Fitting a minibinder to a glutaredoxin domain

A methionine sits in a loop of our target, a glutaredoxin domain-containing protein, offering a flexible, greasy side chain and a backbone that can form hydrogen bonds. Nearby are a helix rich in acidic residues and a short run of threonine, cysteine, proline and tyrosine. An 85-residue helical minibinder is modelled across this surface. All structures and binding outcomes described here are computed predictions, not measurements.

The target sequence: MTVKVYSTPTCPYCKLAKEWLTQKGVKFQDINVAEDEAARDEMIEKSGQMGVPVIMIGEKIIVGFDLKALEEALKEAPEE

The starting binder: GPSKKAEEKITNLGISVALLAKEDEKEATKKAKKWVEENKDDEDAWEKIAKKIIKENADKLSKKKQKIFEKNFKKFFKEAIKALN

At the start, binder helix 1 runs past target Y13, P12, V52 and R40, while helix 2 meets target T8 and T10. Helix 4 lies against the acidic helix and the methionine, target M50. Residues belong to the binder unless marked as the target's. Each variant is built on, and compared with, the best design so far, called the incumbent.

The predicted effect of L19V/L20K is that binding gets much weaker. In helix 1, L19 rests against target V33, R40 and M50, and L20 also touches that methionine. The variant has no reliable bound arrangement. Shortening one leucine and replacing the other with a charge plausibly spoils a hydrophobic patch, and the starting design stays.

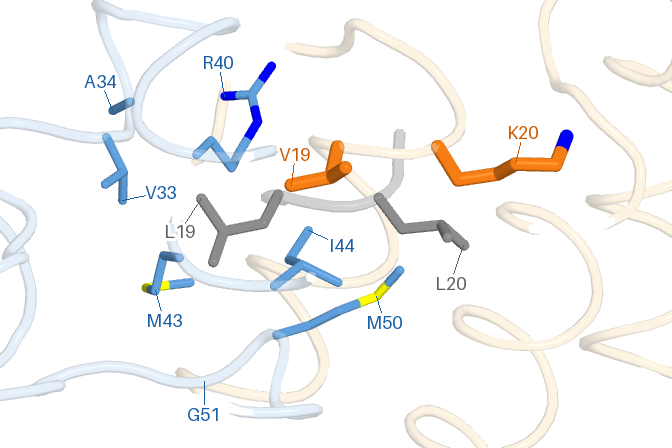
L19V/L20K near target V33, R40 and M50, with old side chains in gray, new ones in orange and target residues in blue. These views use one predicted model apiece and draw its polar contacts as dashes; the text goes by what most predictions agree on, which may be fewer bonds.

Due to K64R/I68L, the predicted interaction is undermined. In helix 4, K64 forms a salt bridge with target E45, whereas arginine finds no lasting partner. I68 fits against target I44, G48, Q49 and M50, but leucine only grazes the first two. Even these conservative changes lose contacts, and neither is kept.

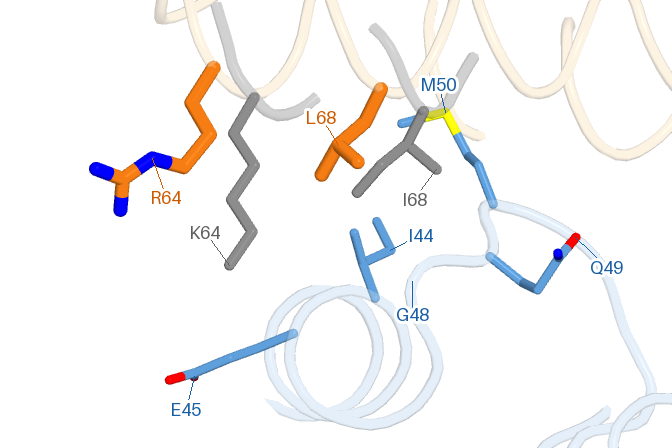
K64R/I68L beside target I44, E45, G48 and M50.

For I15S/K22R/K65G/F69Y, computed binding to the target is far lower. The incumbent sets I15 against target C11 and V52 and F69 against target M50, while K22 and K65 pair with target E37 and D41. The variant cannot be placed with confidence, so lost packing and a lost charge pair are both only suspects.

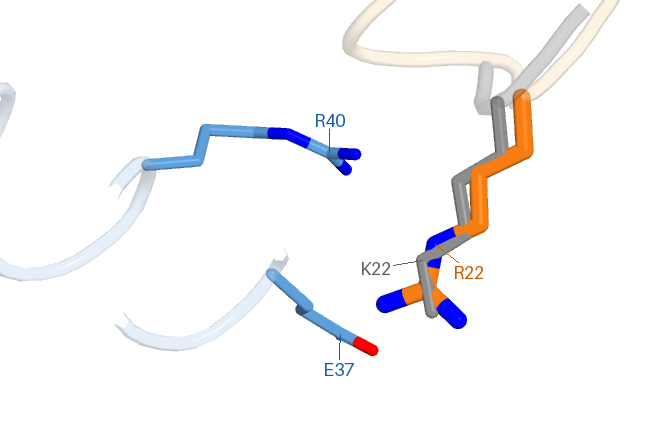
K22R overlaid on the earlier pose, near target E37 and R40.

Following I68D/N72Y, this binder is expected to bind much more weakly. Both original residues lie along the methionine loop, where N72 touches target Q49 and hydrogen bonds to the backbone of target M50. No dependable complex emerges. Aspartate may put a charge where nonpolar packing is needed, and tyrosine may crowd the loop.

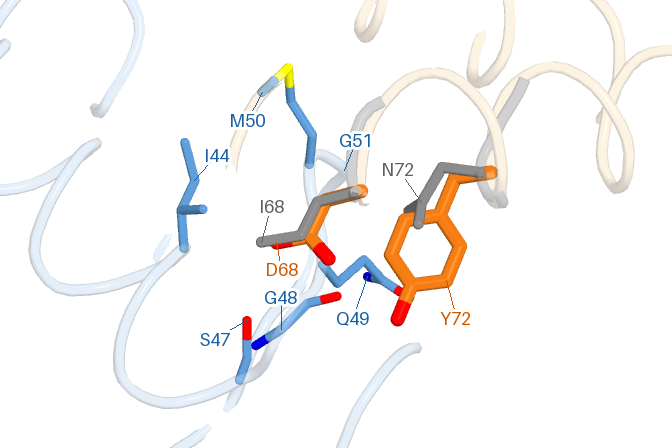
I68D/N72Y superimposed on the earlier pose, beside target I44, Q49 and M50.

With T11S/L19Q/K22F/E25D, the binder is predicted to underperform the incumbent by a wide margin. The changes disturb T11 against target P12, the L19 patch, the K22 salt bridge, and the hydrogen bonds from E25 in helix 2 to target T8 and T10. The shorter aspartate may not reach those threonines, but there is no trustworthy pose to check.

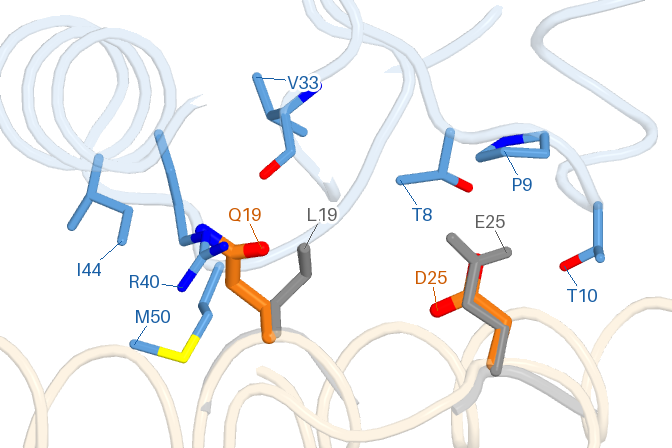
L19Q and E25D laid onto the earlier pose, with target T8, T10, V33 and R40.

The predicted effect of K9V/K26S/K64Y/I68L is that binding gets weaker. Positions 9 and 26 lose glancing contacts with target Y13 and T10, and Y64 trades a salt bridge for a brush with target I44. This time L68 keeps the isoleucine's contacts, so its fit seems to depend on context. Elsewhere, S16 loses its hydrogen bond to the target M50 backbone. The starting design remains the incumbent.

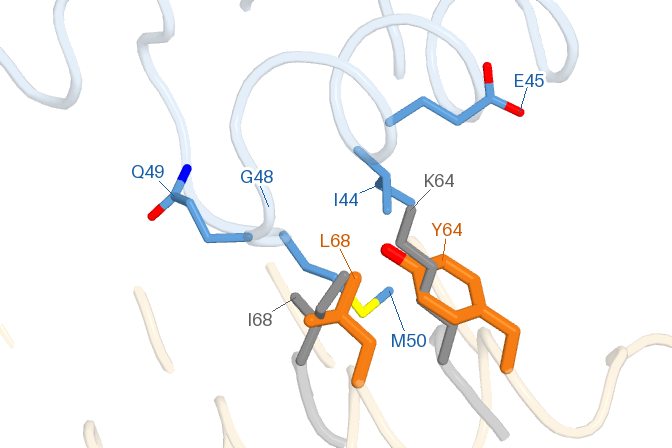
K64Y and I68L next to target I44, E45, Q49 and M50.

Due to E8D/K65R, the modelled interaction is reinforced. In helix 1, D8 gives up the glutamate's hydrogen bond to target Y13 but nestles against both target P12 and Y13. R65 keeps the salt bridge to target D41 and adds packing against target I44 and M50, while F76 gains contact with target G51. Either change could be responsible, and both pass into the new incumbent.

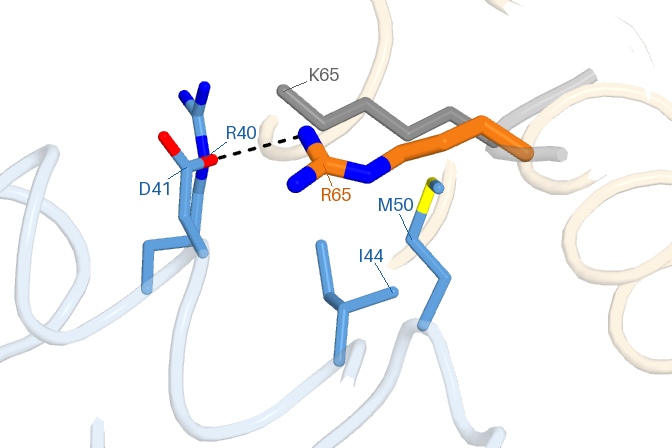
K65R alongside target D41, I44 and M50.

For L19Q/K64E, predicted binding is much lower. Glutamine puts a polar amide where leucine met target V33, R40 and M50. Glutamate brings a like charge toward target E45, which K64 only skims in this incumbent. Both look unfavorable, though the variant yields no credible pose to confirm it.

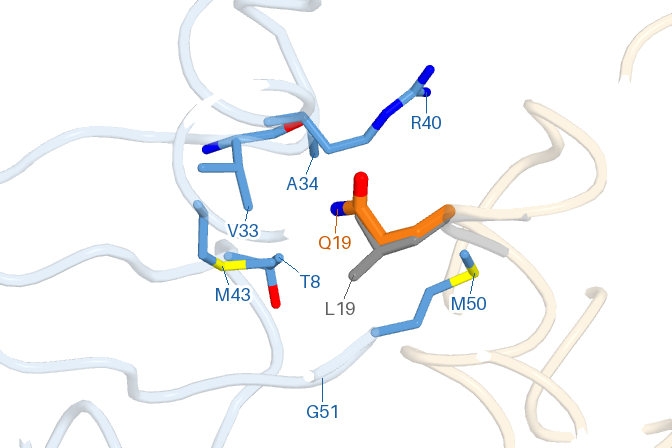
L19Q overlaid on the earlier pose, among target V33, R40 and M50.

Following R65K/Q66A, this binder is expected to bind about as strongly as before. Lysine retains the bridge to target D41 without the arginine's extra packing, and position 66 has no consistent contact either way. That packing therefore seems dispensable, which hints that E8D contributed to the earlier gain. The incumbent keeps R65.

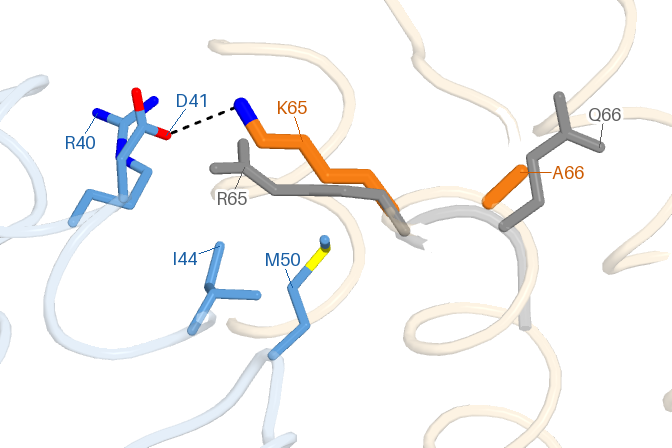
R65K/Q66A shown with target D41, I44 and M50.

With P2L/N12R/R65K/L84A, the binder is predicted to perform like the incumbent. Positions 2 and 84 make no regular contact with the target, and K65 again pairs with target D41. N12 in helix 1 leans on target Y13, and arginine loses that contact at no evident net cost. None of these changes is carried forward.

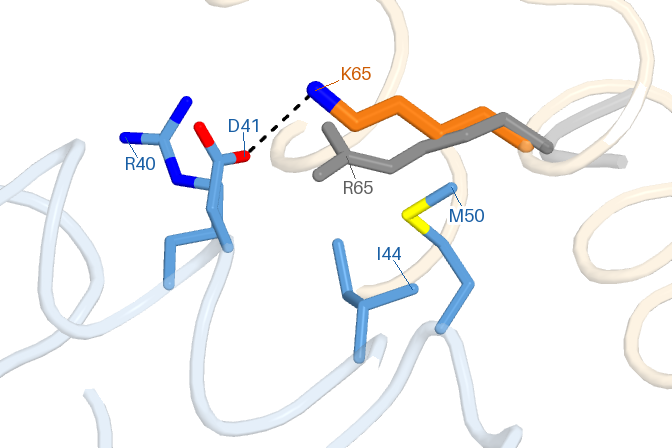
R65K near target R40, D41, I44 and M50.

The expected effect of E25N/F69Y is that binding gets far weaker. E25 hydrogen bonds to target T8 and T10, including the latter's backbone, and asparagine is both shorter and uncharged. Tyrosine adds a hydroxyl to the ring that lies against target M50. With no convincing bound structure, the two effects cannot be separated.

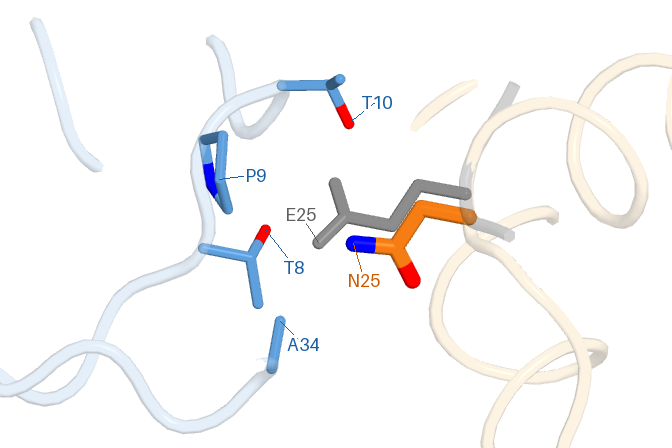
E25N superimposed on the earlier pose, near target T8 and T10.

Due to D8N/K64F, the computed interaction is undermined. N8 touches target P12 and Y13 just as aspartate does, while F64 swaps a faint contact with target E45 for one with target I44. The contacts do little to explain the drop, although each change removes a charge.

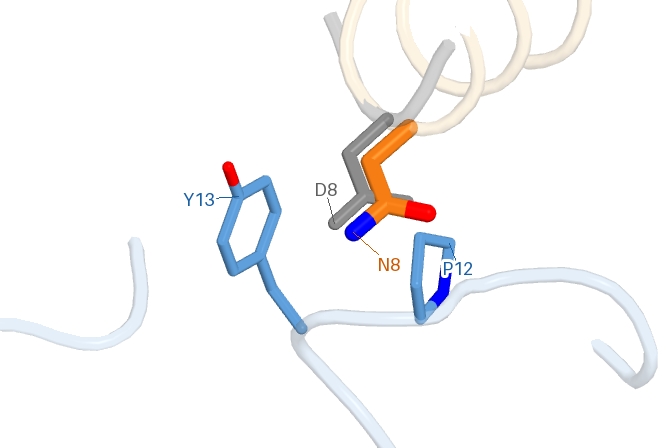
D8N against target P12 and Y13.

For N12M/N72T, predicted binding to the target is much higher. Where N12 touches only target Y13, methionine reaches across target C11, P12, Y13 and V52, a largely nonpolar surface that should suit its flexible chain. T72 lets go of target Q49 but keeps both the packing and the backbone hydrogen bond at target M50. The contacts point toward M12, but neither change is tested alone. This variant becomes the incumbent.

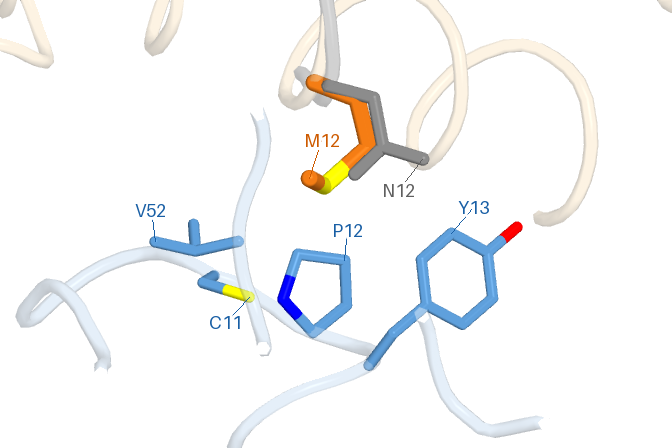
N12M among target C11, P12, Y13 and V52.

Following E25Q/F69Q, this binder is expected to bind far more weakly. Glutamine matches glutamate in length, yet Q25 keeps only a hydrogen bond to target T10, suggesting that the carboxylate matters as well as the reach. Q69 still meets target M50, but with a polar amide in place of an aromatic ring.

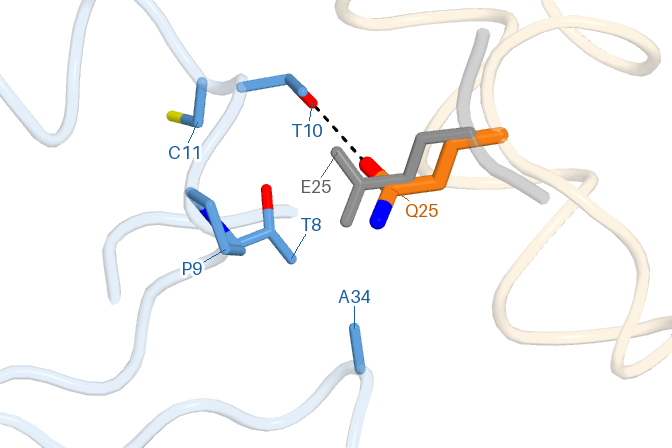
E25Q beside target T8, T10 and C11.

With I15V/R65H, the binder is predicted to underperform the incumbent. I15 now spans target T8 and C11, and the smaller valine reaches only the threonine. H65 stays against target I44 but exchanges the salt bridge to target D41 for a hydrogen bond to target E45. A mostly neutral histidine is probably a poorer partner for this acidic helix.

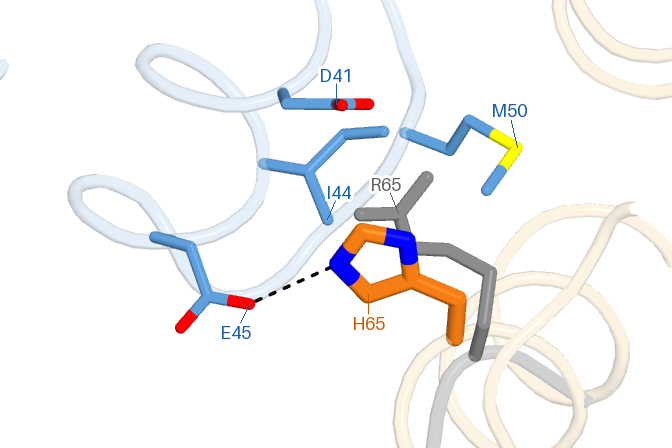
R65H facing target D41, I44 and E45.

The predicted effect of S16V/L20A/T29I/E38D is that binding gets stronger. S16 has no stable contact in the incumbent, whereas valine lightly brushes target M50 and G51. A20 keeps just a trace of the leucine's contact with target M50. In helix 2, I29 grazes target T10 and D38 stays clear of the interface. Elsewhere, R65 gains a salt bridge to target E45. These light touches do not clearly explain the gain, and all four changes join the incumbent.

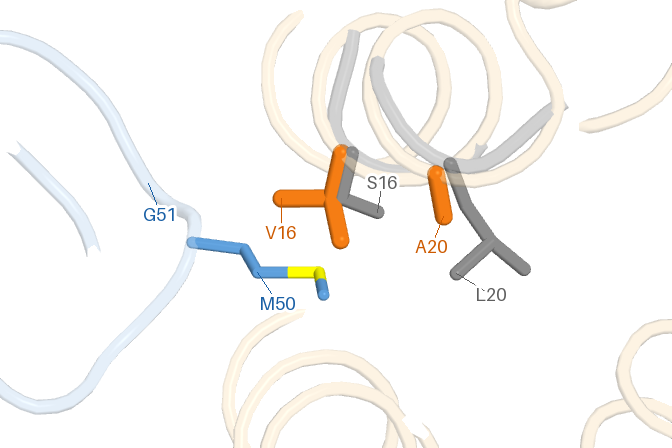
S16V and L20A near target M50 and G51.

Due to D8M/K9M/I15D/F69I, the modelled interaction is severely undermined. D15 places a charge against target C11 and V52, where isoleucine lay against target T8 and C11. M8 leaves target P12 for target F65, M9 loses target Y13, and I69 still touches target M50. The unchanged M12 loses target C11, P12 and Y13, which suggests that helix 1 has slipped.

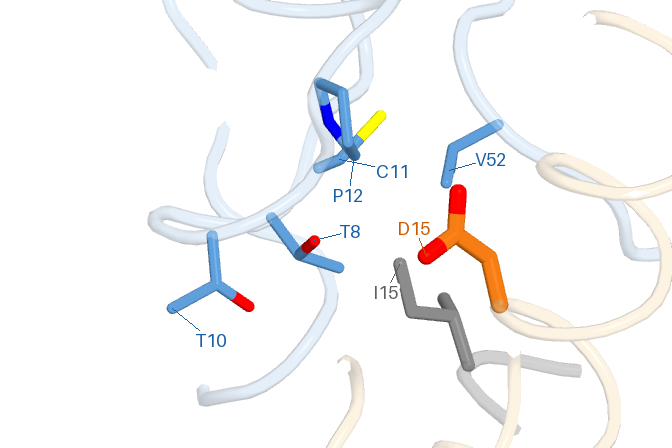
I15D among target T8, C11 and V52.

For T11Y/L19W, computed binding is far lower. Y11 leaves target P12 and hydrogen bonds to target T8 and T10, the partners of E25. W19 keeps the leucine's neighbors and adds target M50, but its backbone no longer hydrogen bonds to target R40. M12 also loses target C11 and P12, so the larger rings may be pushing helix 1 out of position. The incumbent stands.

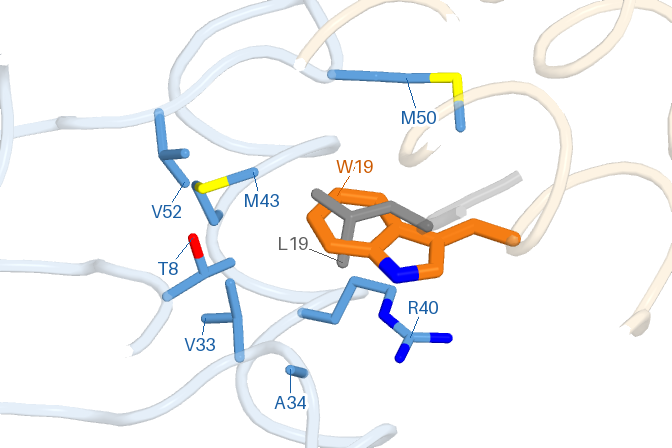
L19W beside target T8, V33, R40 and M50.

The best design overall carries E8D/N12M/S16V/L20A/T29I/E38D/K65R/N72T. It is predicted to bind far better than the start, and its interface is modelled with confidence.

The final binder: GPSKKAEDKITMLGIVVALAAKEDEKEAIKKAKKWVEDNKDDEDAWEKIAKKIIKENADKLSKKRQKIFEKTFKKFFKEAIKALN

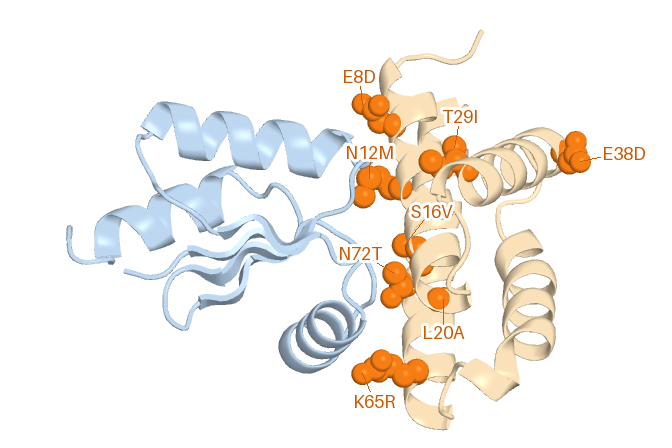
The final complex, with the target in pale blue, the binder in pale orange and side chains that differ from the start as orange spheres.

Along helix 1, the predictions favor medium-sized nonpolar side chains: methionine at 12 over target C11, P12, Y13 and V52, isoleucine at 15 against target T8 and C11, and leucine at 19 against target T8, V33 and R40. The compact D8 and T11 flank target P12, and valine and alanine are accommodated at 16 and 20. On helix 4, I68 and F69 cover target M50, T72 hydrogen bonds to its backbone, and F76 rests on target G51.

Around that core, the favored designs keep glutamate at 25 for target T8 and T10, and positive charges at 22, 64 and 65 for target E37, E45 and D41. Either lysine or arginine appears to serve at 65. Because every variant combines changes, the warnings are inferences: the predictions argue against polar residues at 15, 19 and 69, an acid at 68, any of the tested substitutes for E25, trimming I15 or L19 to valine, and bulky rings at 11, 19 or 72.